# Tuning an antibody Fv against the S1 domain of exoribonuclease 2

The target is the S1 motif domain of *Xenorhabdus bovienii* exoribonuclease 2: DKTFSAEIVDITRGGLRIRLVDNGAIAFVPGSFLHAVRDELQCSQETGSVLIKGEAVHRLNDIINVRIEEVRMETRNIVARPV

The starting Fv: VH: QVQLVQSGAEVKKPGSSVKVSCKASGGTFRMSSIGWVRQAPGQGLEWVGSVLFLVGSTNYARKFQGRVTITADKSSNIAYMELTSLRFEDTAVYYCARAEMRVNMTEEPHVLEAMDVWGQGTTVTVSS VL: QSALTQPPSASGSPGQSVTISCTGTYNDIGDYDYVSWYQQHAGKVPKLMIFEVSKRPSGVPDRFSGSKSGNTASLTVSGLQAEDEADYYCSSLDDEFDRHVFGGGTKLTVL

Predicted complex (target, then binder):
């Protein structure tokens, strides 16, 4: 249940790469965690923005709050969800 | 062992609706999605859409936008696909399939979803 | 929802190798490792044979291999056996909207 502050360090077509402020760990936020309806979501790498219904809701270097949802030991991947 | 068990066959008239269920058991499904894939007689596989158990987010094939609703009840691990305004060409076997969310954290992070467990299929026949 | 292009059929003799192609675009095959391959015997449900272009699930023999070059993915079945006779489908994700797309399927015949 712990919440972490994280900086958006990359916006890709599939979601966000984030860096946890407290320890520097890198995590990924899949696009499916950003909005309930995929067609309304656009992760624009060119503008560094996440758009929902055409309106920017996140930008590169924004600080957001996240929860860690999974740590994949075989790949060392951390998956997070905005809260 | 992960299993998907689907509801039974349906015979429907044109213009009506069908709702097919898919119960997942034998594992954890929090980070899983359920995809729906149909196969008309003698035809190939066609993706209909999917739902993620964790947050209930959905994604639909463009062809089915406006006619399909896919939902998930994560307390029971049951996903549903409802297709409305049925046509004769909707006659098919409808499969549900589990995809475990996998994340590739290379230079270009992305999500990978392969359908590794399939339900037995539900035959939906649309006839007058 | 663009389709992936597969040959409708392929064939080989026992012990030989057969390669099935799956051609798409940069946005569904070329850019990421989304490609999966499914085997479907007549009257049976599909079975995942290859995921992430070249990885095999547990229980799939190593004579099934996958690769890609540019916008074309390939499934190679070596040491062909009678039980390999089935339909094979490639699939991938459209990178803009994460929609699954399937190829039209290839009927593999073992001569």
């Amino acid at each position: 249940d712990k919440t972490f502050s994280a900086e958006i360090v990359d916006i890709t077509r599939g979601g966000l790469r984030i860096r946890l402020v407290d320890n520097g760990a890198i995590a990924f936020v899949p696009g499916s965690f950003l909005h309930a309806v995929r067609d309304e979501l656009q992760c624009s790498q060119e503008t560094g923005s996440v758009l929902i219904k055409g309106e920017a809701v996140h930008r590169l270097n924004d600080i957001i709050n996240v929860r860690i949802e999974e740590v994949r030991m075989e790949t060392r991947n951390i998956v997070a969800r905005p809260v | 062992q992960v299993q998907l068990v689907q509801s039974g066959a349906e015979v429907k008239k044109p213009g009506s609706s069908v709702k097919v269920s898919c119960k997942a058991s034998g594992g954890t499904f929090r980070m899983s999605s359920i995809g729906w894939v149909r196969q008309a007689p003698g035809q190939g596989l066609e993706w209909v859409g999917s739902v993620l158990f964790l947050v209930g987010s959905t994604n639909y094939a463009r062809k089915f936008q406006g006619r399909v609703t896919i939902t998930a009840d994560k307390s029971s691990n049951i996903a549903y696909m409802e297709l409305t305004s049925l046509r004769f060409e909707d006659t098919a076997v409808y499969y549900c399939a589990r995809a475990e969310m996998r994340v590739n954290m290379t230079e270009e992070p992305h999500v990978l979803e392969a359908m590794d467990v399939w339900g037995q299929g539900t035959t939906v026949t649309v006839s007058s | 929802q663009s389709a992936l292009t597969q040959p409708p059929s392929a064939s080989g003799s026992p012990g030989q190798s057969v390669t099935i192609s799956c051609t798409g675009t940069y946005n569904d095959i070329g850019d990421y490792d989304y490609v999966s391959w499914y085997q479907q015997h007549a009257g049976k449900v599909p079975k995942l044979m290859i995921f992430e272009v070249s990885k095999r699930p547990s229980g799939v023999p190593d004579r099934f291999s996958g690769s890609k070059s540019g916008n074309t993915a390939s499934l190679t079945v070596s040491g062909l056996q009678a039980e390999d006779e089935a339909d094979y489908y490639c699939s991938s994700l459209d990178d803009e909207f994460d929609r699954h797309v399937f190829g039209g399927g290839t009927k593999l015949t073992v001569l």

The site has a hydrophobic centre, formed by target F28, P30, F33 and V79, and a charged rim that includes R13, R17, R38, D39, E69 and R72. Binder residues are marked HC (heavy chain) or LC (light chain) and numbered sequentially along each chain. All structures and outcomes here are computed predictions, not experimental measurements. Each candidate is built on and compared with the reference, the best design so far.

## Candidate 1

HC R to Q at position 30, HC V to L at position 103 and LC D to E at position 95 make predicted affinity fall sharply. In the reference, HC R30 and LC D95 form salt bridges with target E69 and R13, while HC V103 rests against target F28 and V79. Glutamine gives up a charge and leucine adds bulk, but the candidate cannot be placed reliably, so the cause is uncertain.

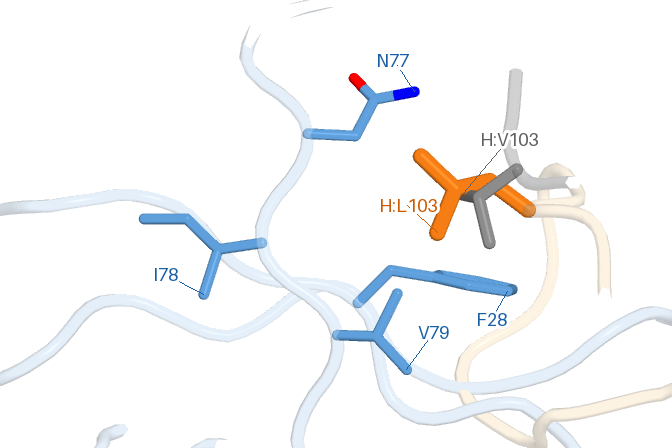
HC V to L at position 103, overlaid on the reference pose, with the old side chain gray, the new orange and target F28, N77 and V79 blue. Dashes in these pictures mark polar contacts in a single prediction; the text follows the consensus of the predictions, so the two can differ.

## Candidate 2

With HC S to G at position 57, HC V to S at position 103 and LC Y to R at position 26, predicted binding is weaker. Glycine loses a hydrogen bond to the target S32 backbone. HC S103 bonds to target N77 but no longer covers F28 and V79, and further along CDR-H3, three residues let go of target R17. LC position 26 makes no steady contact either way, so the HC mutations are the likelier cause.

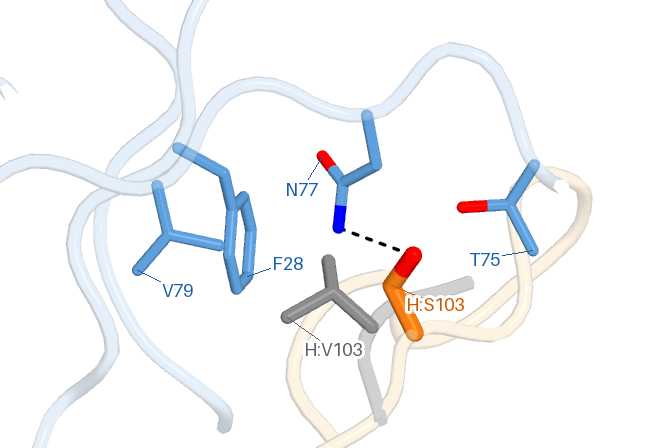
HC V to S at position 103, beside target F28, N77 and V79.

## Candidate 3

The HC takes R to Y at position 30, M to H at position 31 and H to L at position 110, and the modelled interface deteriorates badly. No trustworthy pose emerges. Tyrosine cannot keep the salt bridge to target E69, and polar histidine may be a poor substitute for methionine against target F33 and V79.

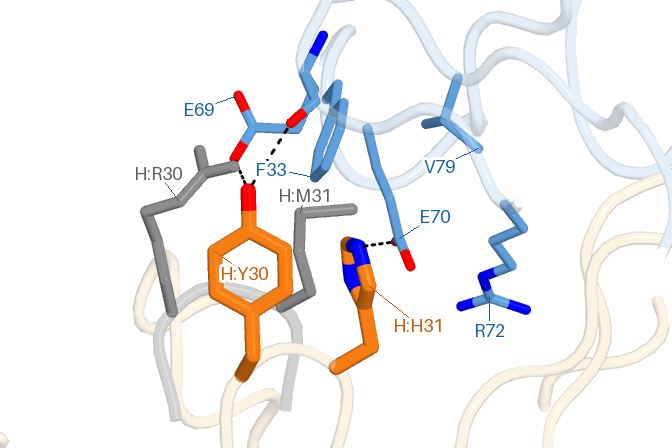
HC R to Y at position 30 and M to H at position 31, near target F33, E69 and E70.

## Candidate 4

Combining HC L to N at position 52, HC M to N at position 105 and LC Y to S at position 32 is predicted to diminish binding. HC N52 only grazes target F33, HC N105 keeps target N77 but loses I26, A27 and F28, and LC S32 leaves target R13. New contacts, HC V55 with target F33 and LC D98 with target R13, apparently cannot repay the lost packing.

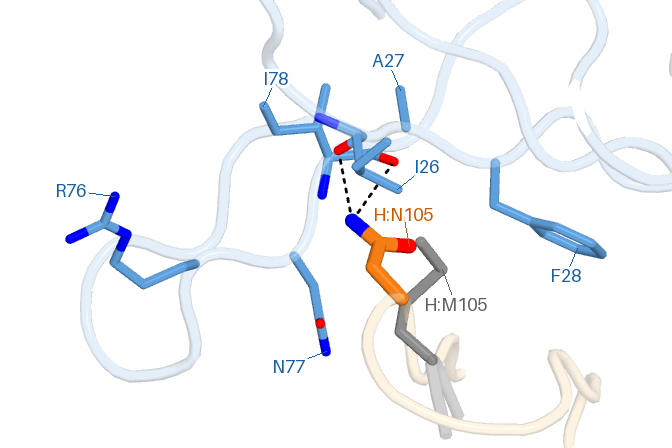
HC M to N at position 105, with target I26, F28 and N77.

## Candidate 5

After HC L to H at position 54 and LC R to T at position 99, the modelled interaction gets much weaker. The leucine lay against target F33 and E69, and the arginine paired with target D39. Either loss could matter, but the new arrangement is too uncertain to read.

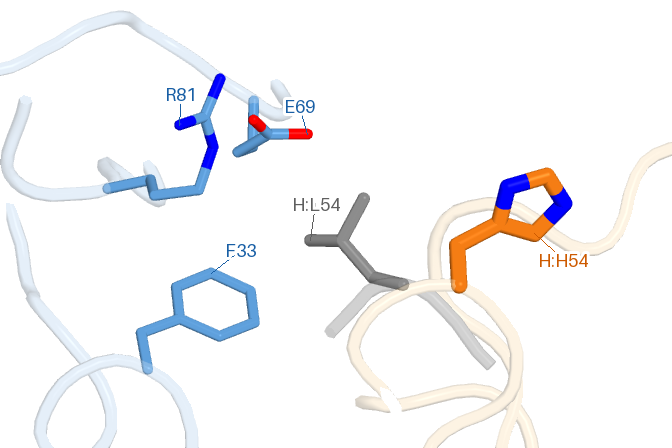
HC L to H at position 54, near target F33, E69 and R81.

## Candidate 6

HC M to L at position 31 and LC D to E at position 95 leave predicted affinity about the same, and the reference stays. Leucine keeps target E70 and trades F33 and V79 for E69. Glutamate remains against target R13, with a backbone hydrogen bond replacing the salt bridge. These conservative mutations may be tolerated, or may offset each other.

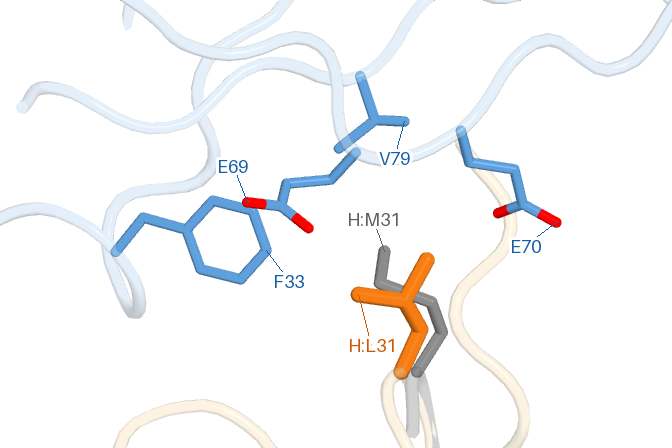
HC M to L at position 31, among target F33, E69, E70 and V79.

## Candidate 7

Here the HC carries V to D at position 55, S to R at position 57 and P to M at position 109, and predicted binding is far weaker. There is no dependable pose to inspect. Plausible costs are two new charges near target S32 and removal of the proline seated on target T12, R17 and F28.

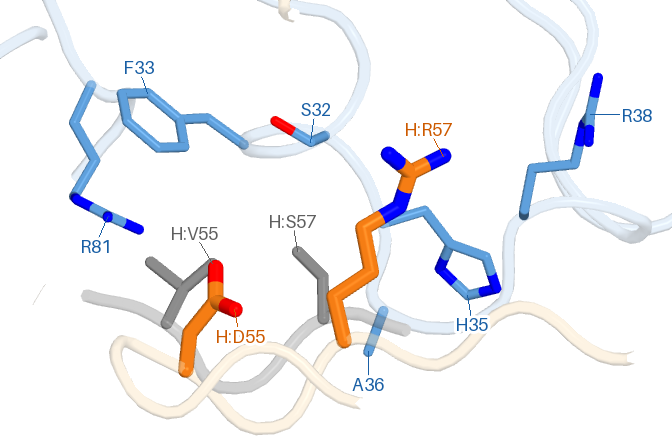
HC V to D at position 55 and S to R at position 57, near target S32, F33 and A36.

## Candidate 8

With HC mutations L to V at position 54, R to G at position 102 and N to Y at position 104, predicted affinity falls. The shorter valine keeps target F33 but loses E69, and tyrosine merely brushes target N77. Glycine removes a positive charge close to target R72, yet neighbouring HC M101 comes off target P30 and F33, perhaps because the loop is looser.

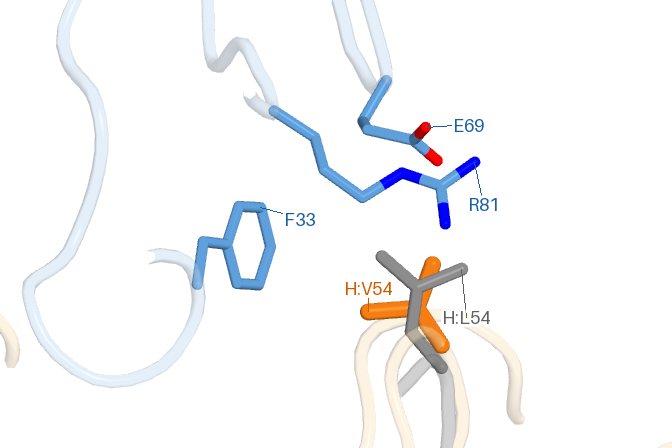
HC L to V at position 54, beside target F33, E69 and R81.

## Candidate 9

HC M to V at position 101, HC P to S at position 109 and LC D to Y at position 98 are predicted to diminish binding greatly. Both original HC residues cover the hydrophobic centre, and the aspartate pairs with target R38. Packing and charge pairing probably both suffer, though the model settles on no clear pose.

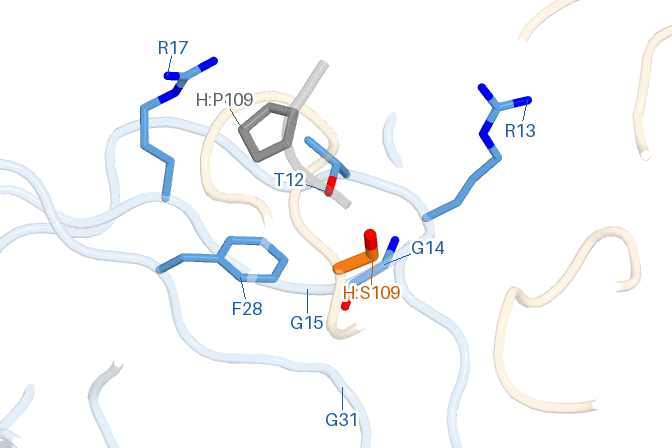
HC P to S at position 109, overlaid on the reference pose, with target T12, R17 and F28.

## Candidate 10

The HC receives V to T at position 55, T to V at position 58 and E to D at position 107, and the modelled interface improves. This becomes the reference.

Where valine hardly reached the target, HC T55 bonds to the target S32 backbone and leans on F33, suiting its mixed polar and nonpolar character. HC V58 keeps the backbone bonds to target A36 and R38 and adds packing on V37. HC D107 preserves the backbone bond to target R17. Elsewhere, HC S57 gains a bond to the target H35 backbone, while LC D95 loses its salt bridge. The gain probably lies in CDR-H2, though no mutation is isolated.

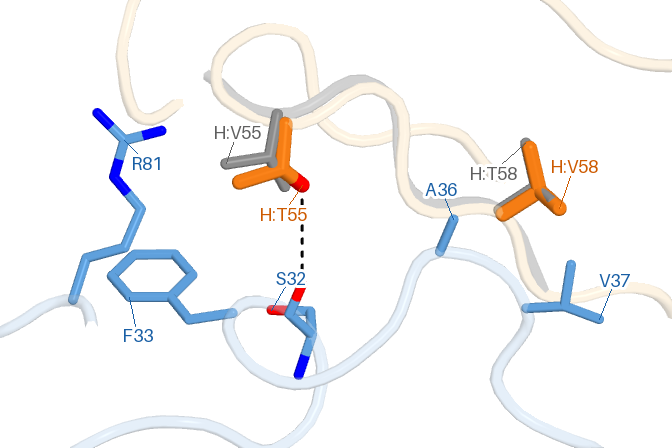
HC V to T at position 55 and T to V at position 58, with target S32, F33, A36 and V37.

## Candidate 11

Following HC mutations R to K at position 102, V to T at position 103 and T to R at position 106, predicted affinity falls steeply. Threonine is valine's size but more polar, and loses both the packing on target F28 and the backbone bond to N77. HC M105 also leaves those residues, and HC positions 106 and 107 release target R17, suggesting that this whole stretch is unseated.

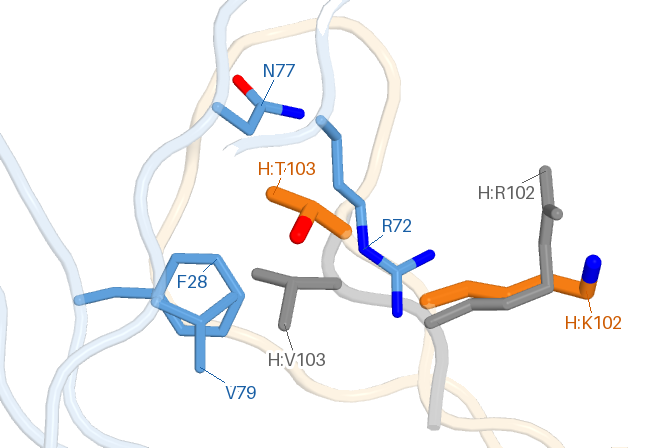
HC R to K at position 102 and V to T at position 103, near target F28, R72 and N77.

## Candidate 12

HC G to Q at position 56, HC N to S at position 59 and HC P to H at position 109 make the modelled interaction much weaker. Serine scarcely reaches target R38, where asparagine packed, and histidine fails to reproduce proline's fit on target R17 and F28. HC T55 also loses its bond to target S32. A new salt bridge from HC E108 to target R17 evidently does not compensate.

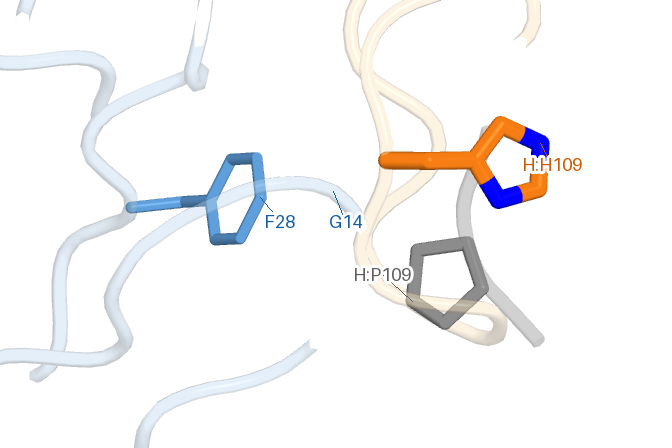
HC P to H at position 109, with the reference laid onto the new pose, beside target G14 and F28.

## Candidate 13

HC D to P at position 107 and LC D to E at position 98 are predicted to boost binding, and both carry forward into the new reference. Proline gives up the backbone bond to target R17, and glutamate keeps the salt bridge to target R38. HC V111 gains packing on target F28 and LC D95 regains its bridge to target R13, although HC M105 leaves target N77. The mutated residues' own contacts do not explain the gain; proline may stiffen CDR-H3 in a useful shape.

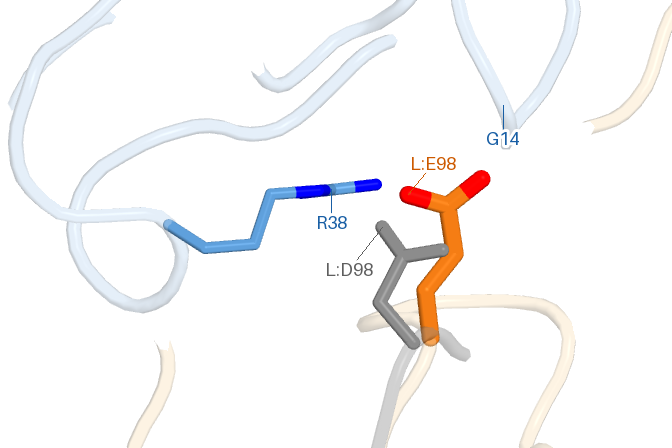
LC D to E at position 98, with target G14 and R38.

## Candidate 14

With HC L to D at position 54 and HC V to Y at position 103, the modelled interface deteriorates severely. Tyrosine actually adds contacts, including hydrogen bonds to target E70 and R72, but HC M101 loses target F33 and HC V111 loses target P30, as if the ring displaces its neighbours. Aspartate bridges to target R81, yet abandons F33 and sits near the like-charged E69. Extra polar contacts seem poor payment for central packing.

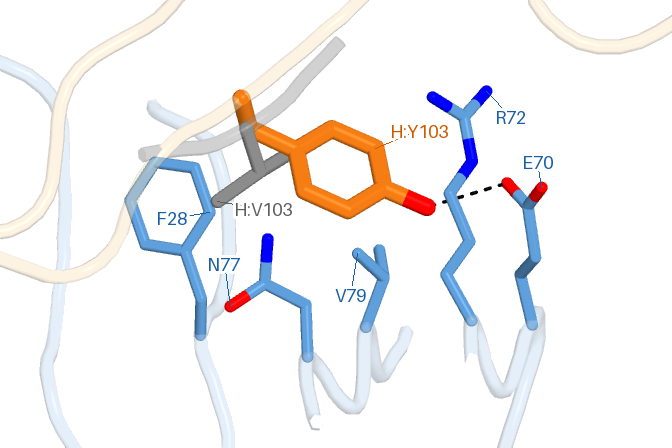
HC V to Y at position 103, among target F28, E70, R72 and N77.

## Candidate 15

For HC H to N at position 110, LC D to Y at position 95 and LC E to N at position 96, predicted binding is much weaker. Tyrosine touches target R13 but cannot form the salt bridge, LC N96 loses the backbone bond to target R38, and LC F97 leaves target D39. Removing two acids beside these arginines is a likely cost, although HC position 110 also loses its light touch on target F28.

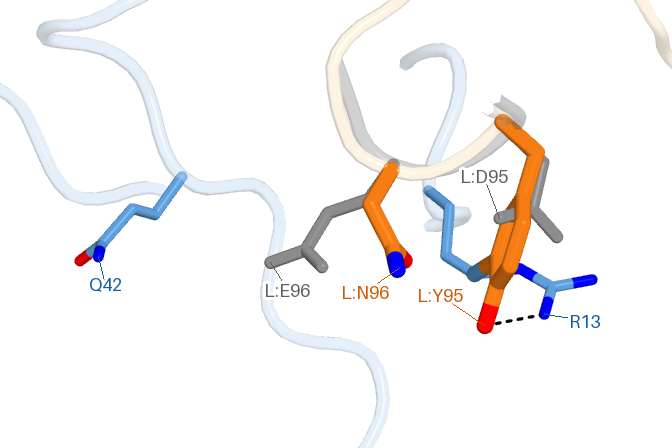
LC D to Y at position 95 and E to N at position 96, near target R13 and Q42.

## Candidate 16

Pairing HC H to G at position 110 with LC D to E at position 95 makes predicted affinity fall sharply. Glutamate loses the bridge to target R13, LC F97 shifts from target D39 to R13, and HC V111 comes off target F28. The same LC mutation appeared harmless in candidate 6, which casts suspicion on a more flexible CDR-H3, though the reference and accompanying mutation differed there.

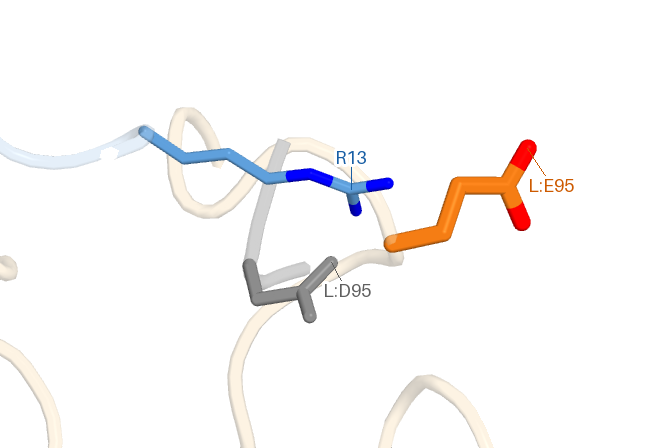
LC D to E at position 95, with the reference laid onto the new pose, beside target R13.

## The resulting design

Candidate 13 is the best overall: VH: QVQLVQSGAEVKKPGSSVKVSCKASGGTFRMSSIGWVRQAPGQGLEWVGSVLFLTGSVNYARKFQGRVTITADKSSNIAYMELTSLRFEDTAVYYCARAEMRVNMTPEPHVLEAMDVWGQGTTVTVSS VL: QSALTQPPSASGSPGQSVTISCTGTYNDIGDYDYVSWYQQHAGKVPKLMIFEVSKRPSGVPDRFSGSKSGNTASLTVSGLQAEDEADYYCSSLDDEFERHVFGGGTKLTVL

It differs from the start by HC T55, V58 and P107 and LC E98. Its predicted binding is far stronger than the starting Fv's, and its interface is modelled with moderate confidence.

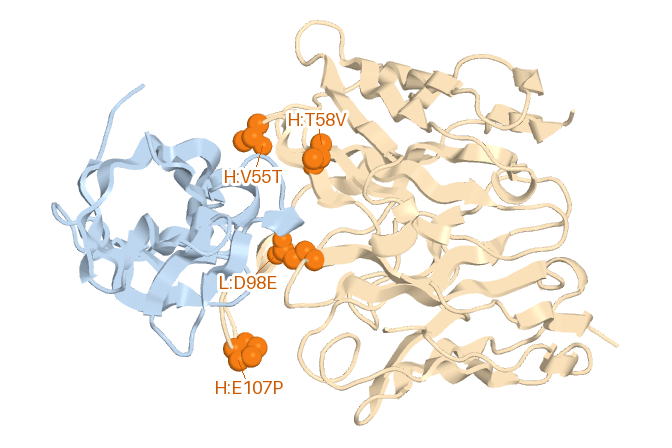
The final complex, with the target pale blue, the binder pale orange and side chains that differ from the start as orange spheres.

## What this target wants

The predictions favor nonpolar side chains over the centre: HC M31, L52, L54 and M101 around target F33, and HC V103, M105, P109 and V111 around target F28. Along target S32 to R38, they favor small hydroxyl residues at HC positions 55 and 57 to bond with the backbone, and valine at HC position 58 against target V37. At the rim they favor complementary charges: HC R30 for target E69, and LC D95, E98 and R99 for target R13, R38 and D39 respectively. Proline is accommodated at HC position 107.

Mutations always came in groups, so single-position lessons are inferences. Still, every candidate replacing HC R30, L54, V103, P109 or even the lightly engaged H110 has weaker predicted binding. The predictions argue against putting polar or oversized side chains over the centre, stripping charged partners from the rim, or trading hydrophobic packing for an extra salt bridge.